Side-chain swaps in a minibinder against a Bacillus helix-turn-helix protein

The target, a helix-turn-helix domain-containing protein from Bacillus: MLNVEIGQCHIPKLLKEKNWTQADLARATGLTPQTIFQIINQPVDIRIKTAAKIATAIGCRIDDLFEFRIRH

The starting minibinder, 91 residues long: SMELELAMSRIREVMSMLEEGKSDDEIHAQLNKTGKAVLKAMHSVPAAKKLRKLAKKLAKKASKKGSESVMQRAESAVQFIEGELKAAAAQ

Modelled complex:
Amino acid sequence: MLNVEIGQCHIPKLLKEKNWTQADLARATGLTPQTIFQIINQPVDIRIKTAAKIATAIGCRIDDLFEFRIRH
Amino acid sequence: SMELELAMSRIREVMSMLEEGKSDDEIHAQLNKTGKAVLKAMHSVPAAKKLRKLAKKLAKKASKKGSESVMQRAESAVQFIEGELKAAAAQ
Repeated sequence: MLNVEIGQCHIPKLLKEKNWTQADLARATGLTPQTIFQIINQPVDIRIKTAAKIATAIGCRIDDLFEFRIRH
Repeated sequence: SMELELAMSRIREVMSMLEEGKSDDEIHAQLNKTGKAVLKAMHSVPAAKKLRKLAKKLAKKASKKGSESVMQRAESAVQFIEGELKAAAAQ
């Protein structure tokens, strides 16, 4: 049985590479700063639409946002 | 408050784990718990200022220990707290 876990969040790295702050991401996505903090620090089930907003704003793919881990 | 003391204790625990040379996976797991505690403790400007101070210290220690991913998470927390402080000052 495959278990898929969300590992490390790459959003801080991606923002640094883009020379953006989390405030810039909040403005671009319409997400609250609290929601962005929660996504980065508690890798919970993120809605696909929310992931798409973040990836589009940064200029990357959704699967660039997180490391996925597969457990057997 | 109890929430603030817990959050500060967890940030200090992450710094201790960096000193001990714990794995990045172990440290990131503790950071997840720390993030929950920070959110619960962000109930006043004085609490936010204390948390900002410790988060900045964590970022410096992570940088010195060569843990870029931990440093980036700590800097992300500083940016969040500074944003909340700025919003509170605008009220």

The site is mostly helical. It includes the target's P12, K13, K16 and Q22 and a stretch from P33 to N41, with strand residues Q8 and R69 and loop residues T21 and Q42 also taking part. Below, target residues are always identified as such, and all others belong to the binder.

The binder meets this surface with helices 2 and 4. On helix 2, D25 forms a salt bridge with target R69, H28 rests on target Q8, K36 lies against target Q42, and V38 and L39 cover target F37. On helix 4, Q72 lies along target K13, R73 hydrogen-bonds to target N41, S76 and Q79 bond to target Q22, and F80 sits against target P33, Q34 and F37.

Every structure and binding outcome here comes from computation, not experiment. Each mutant is compared with the parent sequence, meaning the best design up to that point.

What the N32S swap does to predicted binding is improve it. On helix 2, the asparagine only grazes target N41 and P43. The serine bonds to the backbone of target N41, and its own backbone bonds to that residue too, although K36 loses its packing on target Q42. The shorter side chain probably lets the two chains approach closely enough for these hydrogen bonds. This mutant becomes the parent sequence.

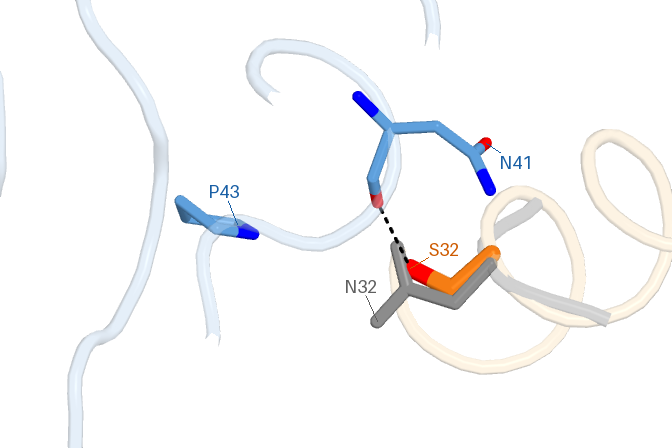
N32S beside target N41 and P43, with the old side chain in gray, the new one in orange and target residues in blue. These views use one predicted model apiece and draw its polar contacts as dashes; the discussion ignores those that don't recur across predictions.

For H28Q+R73Y, the computed call is worse. Position 28 makes only glancing contact with target Q8 as either residue. R73 hydrogen-bonds to both the side chain and the backbone of target N41, whereas tyrosine leans on target I40 and N41 and bonds to the backbone of the former. Losing the arginine's polar grip is a plausible cause, but the paired swaps cannot be judged separately.

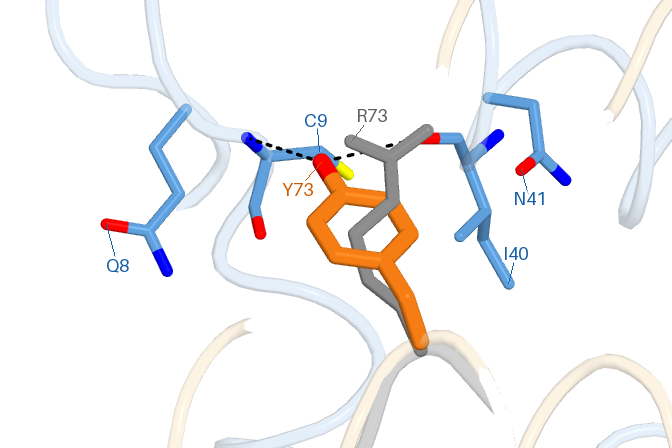
R73Y with target Q8, C9, I40 and N41.

The modelled complex with the binder bearing H28Y+M71Y is likely looser than with the parent sequence. Y28 packs against target G7 and Q8 and bonds to the glycine's backbone, well beyond the histidine's light touch. Position 71, on helix 4, hardly reaches target K16 before or after. V38, R73 and S76 gain packing, but the S32 backbone lets go of target N41 and Q72 leaves target K13. The added contacts bring no net benefit, and neither swap can be singled out.

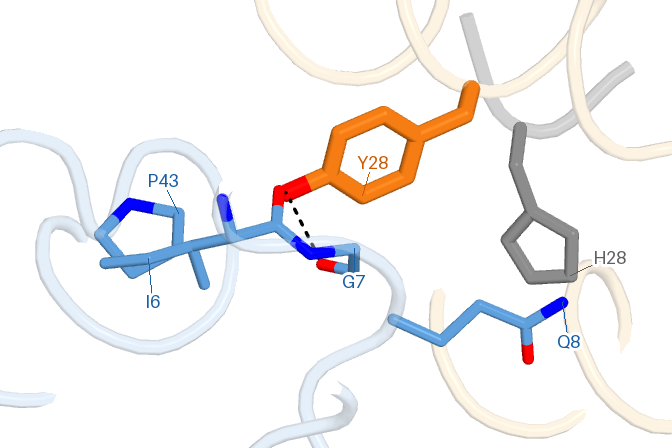
H28Y with target I6, G7, Q8 and P43.

What Q72M does, basically, is leave predicted binding about as it was. Methionine lies against target K13 just as glutamine does. This suggests that the contact uses the lysine's hydrocarbon stem and has little need of the glutamine's amide. The parent sequence stands.

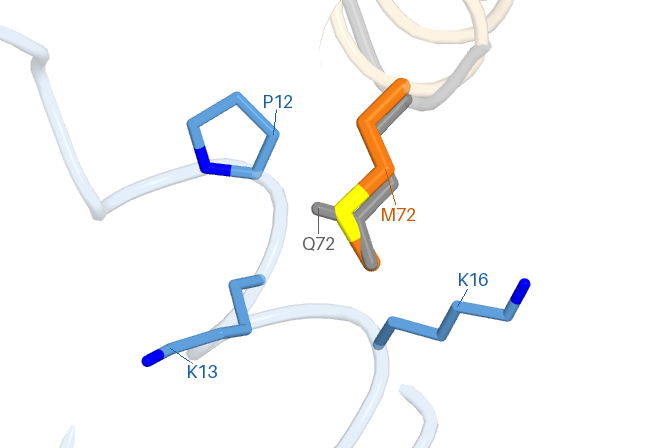
Q72M with target P12, K13 and K16.

Against this target, the F80N mutant is predicted to be a far worse binder than the parent sequence. The phenylalanine ring spans target P33, Q34 and F37, where proline and aromatic rings offer good nonpolar partners. With asparagine, the binder cannot be placed reliably, so its new contacts are unknown. A small polar amide presumably cannot replace the broad face that the ring buries.

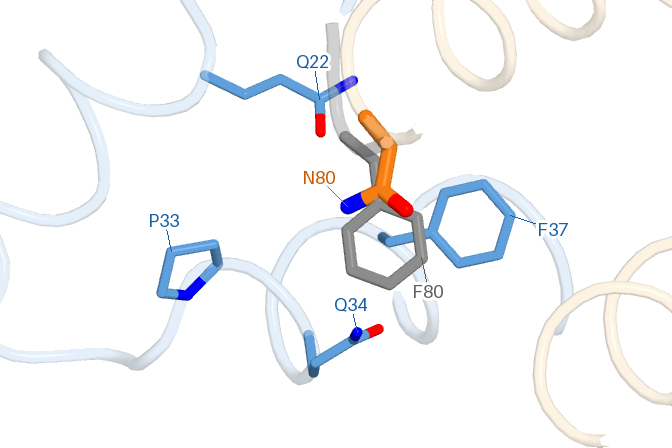
F80N with target Q22, P33, Q34 and F37.

The thing to know about K36Y is that it weakens the modelled interaction. In the parent sequence, the lysine merely brushes target N41 and Q42. Tyrosine settles on target Q42, and V38 and S76 gain packing, but the bond from the S32 backbone to target N41 disappears. The ring may shift how helix 2 sits beside the target's loop.

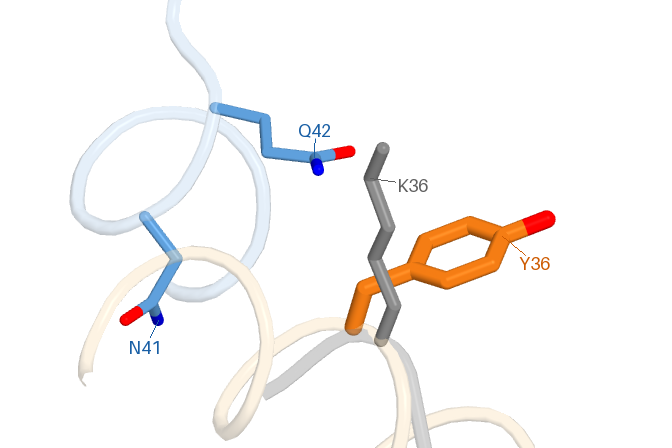
K36Y with target N41 and Q42.

What L31H does to computed binding is reduce it. Neither residue at this helix 2 position has much contact with target N41. The changes occur elsewhere: the D24 backbone bonds to target Q8, H28 meets target G7, V38 meets target F37, and the S32 backbone loses its bond. Direct contacts do not explain the result, though leucine may support the binder's own fold better than a polar ring can.

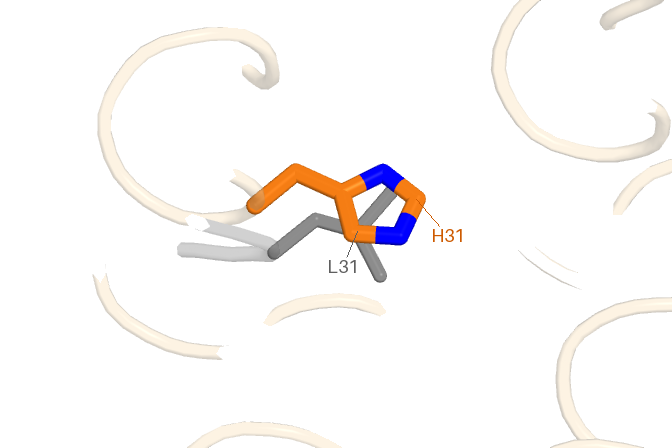
L31H, with no target residue near enough to be drawn.

For S76H, the prediction comes out worse. Serine hydrogen-bonds to target Q22 through its hydroxyl and its backbone. Histidine replaces these bonds with packing on target Q22, F37 and I40. E75 gains a salt bridge to target K16, but S32 and R73 each give up a bond to target N41. The rigid, polar ring seems a poor fit for this partly hydrophobic spot.

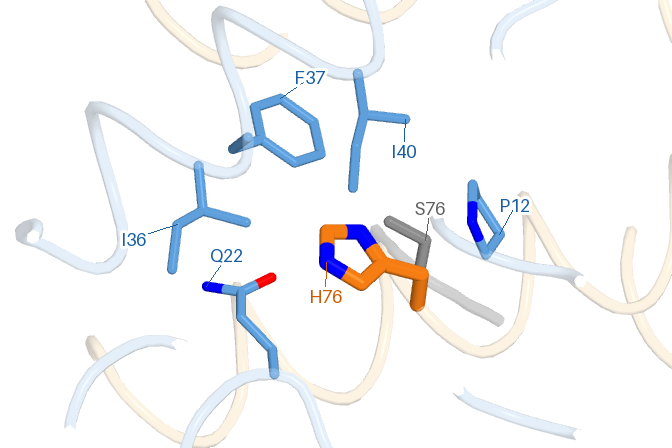
S76H with target P12, Q22, I36, F37 and I40.

The complex formed with the R73S mutant is expected to be looser than that of the parent sequence. Arginine is long enough to donate hydrogen bonds to target N41, while serine keeps no lasting contact with the target. The S32 backbone bond also goes, and new packing of L39 on target Q34 does not compensate. This single swap shows that R73 contributes, probably through its reach and polar tip.

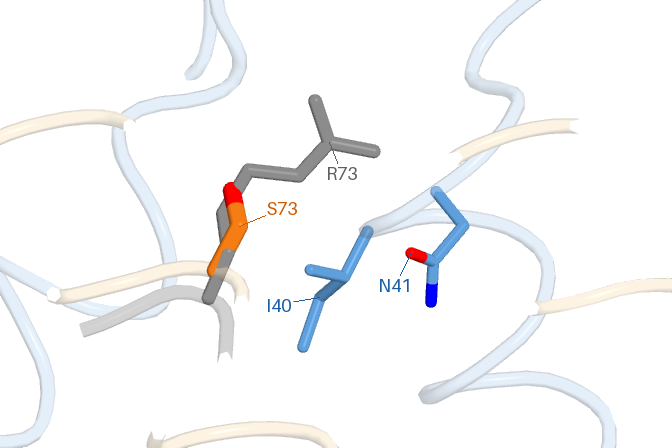
R73S with target I40 and N41.

In effect, A77W leaves computed binding where it was. Alanine on helix 4 already touches target F37. Tryptophan keeps that contact and adds a hydrogen bond to target N41, while H28, V38 and R73 gain packing. Against this, S32 and R73 each lose a bond to target N41, and S76 loses one to target Q22. Gains and losses appear to cancel, and alanine stays.

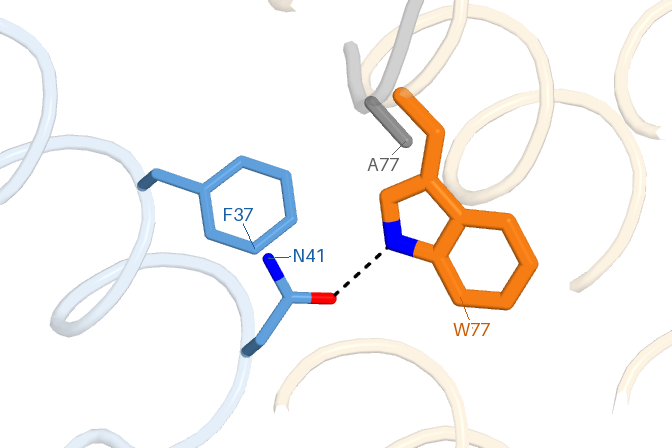
A77W with target F37 and N41.

The Q72L mutant is predicted to be a better binder than the parent sequence. Glutamine lies against target K13 alone, whereas leucine also reaches target K16, a helical turn away. V38 gains contact with target F37. Branched leucine may fit between the lysine stems in a way that unbranched methionine does not. The gain comes despite losing the S32 backbone bond and the bond from R73 to the backbone of target N41, so those losses alone are unlikely to explain the earlier setbacks. Q72L joins N32S in the parent sequence.

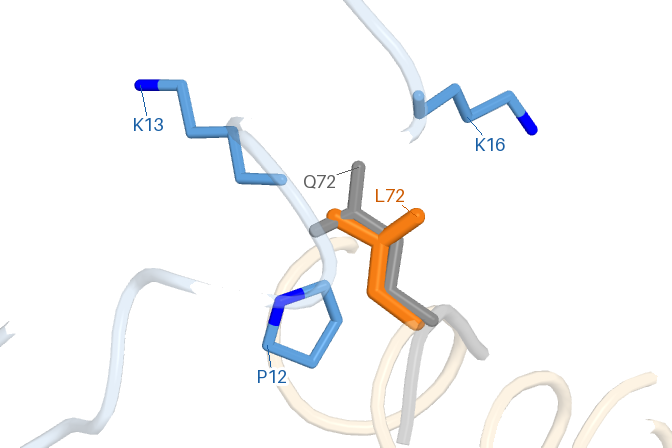
Q72L with target P12, K13 and K16.

The point about S32A is that it leaves the modelled interaction about as strong as before. The hydroxyl's bond to the backbone of target N41 goes, but alanine bonds to that residue through its own backbone. K36 and R73 pick up bonds to target Q42 and N41 respectively, while A77 slips off target F37. Small size, more than the hydroxyl, thus seems to be what position 32 needs. Serine is retained.

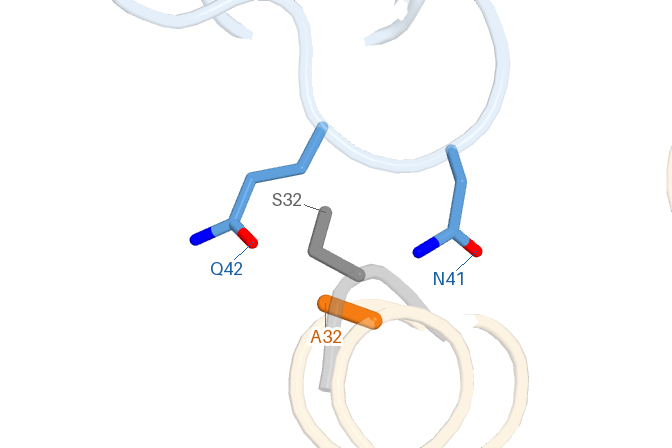
S32A with target N41 and Q42.

What L31F does to predicted binding is lower it. Like leucine, phenylalanine scarcely meets target N41. R73 regains its bond to that residue's backbone and A77 loses target F37, but both shifts also accompany the neutral S32A, so they explain little. With a polar and a nonpolar ring both unfavorable, leucine's shape may matter to packing within the binder.

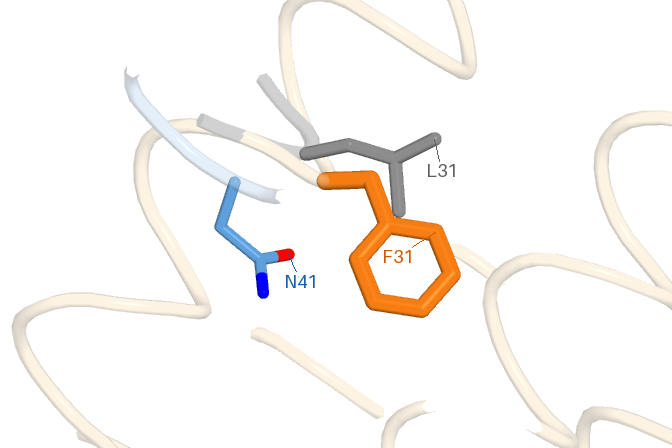
L31F with target N41.

For V38I+F80Y, the computed call is better. The partners are unchanged: I38 rests on target F37, and Y80 covers target P33, Q34 and F37. Isoleucine adds a carbon, and tyrosine adds a hydroxyl while preserving the aromatic face. Either may fill the space around target F37 more fully, but the credit cannot be divided. Both swaps enter the parent sequence.

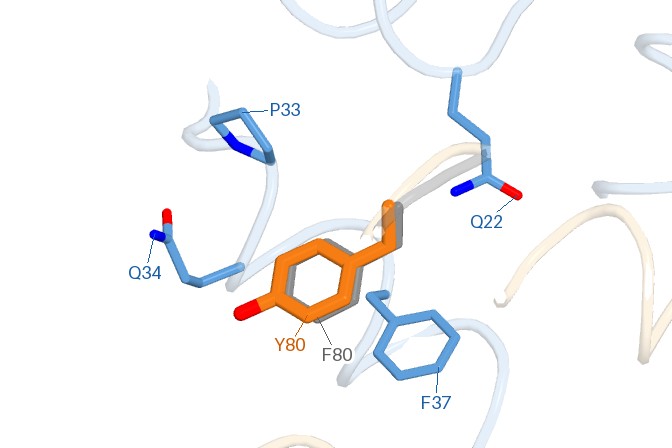
F80Y with target Q22, P33, Q34 and F37.

With S32Y, the modelled complex is likely looser than with the parent sequence. Tyrosine spreads over target N41, Q42 and P43 but forfeits serine's bond to the target backbone, and E84 on helix 4 loses a hydrogen bond to target Q34. Together with the asparagine and alanine results, this suggests that bulk here hinders a close approach.

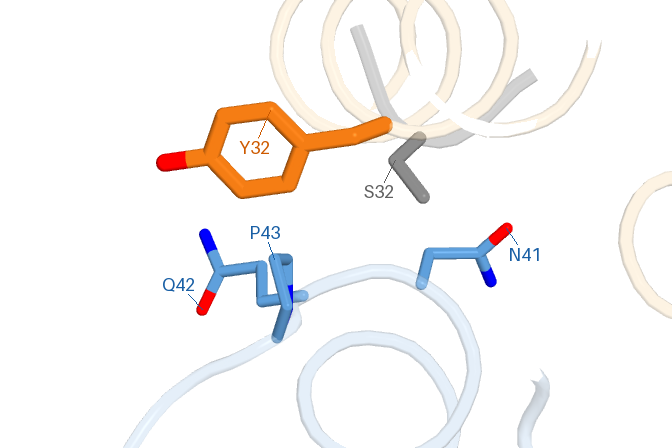
S32Y with target N41, Q42 and P43.

What S76I does, on balance, is leave expected binding much as it was. Isoleucine trades serine's bonds to target Q22 for nonpolar contact with target P12, F37 and I40, and E84 loses its bond to target Q34. Unlike histidine, an aliphatic side chain apparently suits these neighbors well enough to repay the lost bonds. The swap is not carried forward.

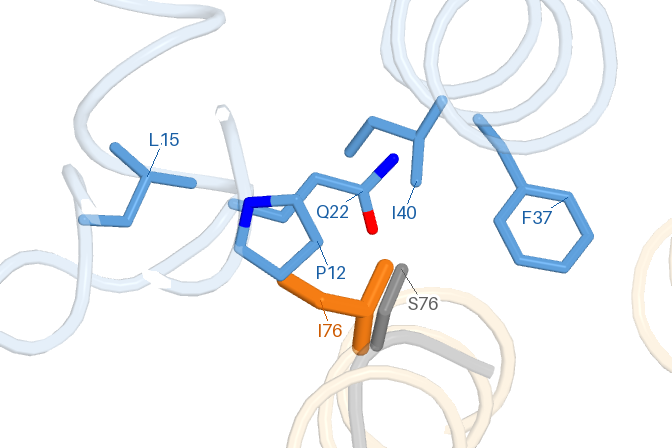
S76I with target P12, L15, Q22, F37 and I40.

The best design of the series carries N32S+V38I+Q72L+F80Y. Its interface is modelled with confidence, and it is predicted to bind far better than the start.

Its sequence: SMELELAMSRIREVMSMLEEGKSDDEIHAQLSKTGKAILKAMHSVPAAKKLRKLAKKLAKKASKKGSESVMLRAESAVQYIEGELKAAAAQ

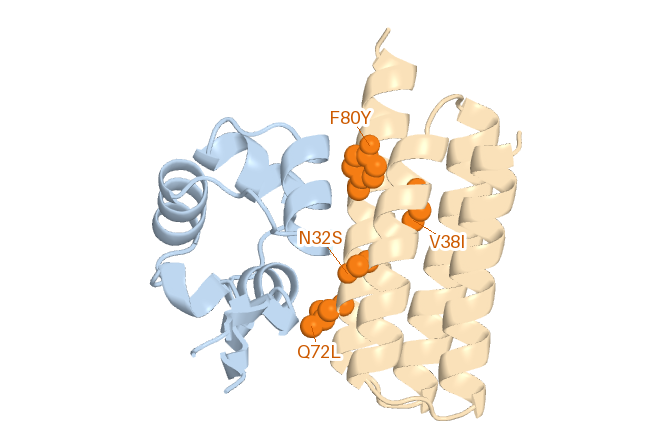
The whole final complex, with the target in pale blue, the binder in pale orange and the side chains that differ from the start as orange spheres.

The predictions favor, above all, a binder that covers target F37 and its neighbors. That means an aromatic ring at position 80, supported by aliphatic side chains at 38 and 39, with I38 and Y80 the best pairing tried. They also favor leucine at 72 against target K13 and K16 and, around target N41, a small residue at 32 together with the long hydrogen-bond donor R73. Position 76 can either bond through serine or pack through isoleucine, and position 77 needs no more than alanine. The D25 salt bridge to target R69 and the Q79 bond to target Q22 appear in both the starting and final designs, though neither is tested.

The predictions weigh most heavily against replacing the ring at 80 with asparagine. They also disfavor tyrosine at 32 or 36, histidine at 76, serine at 73, and either ring tried in place of L31. On this surface, a larger side chain that adds contacts often displaces others, so each swap has to be judged across the whole interface.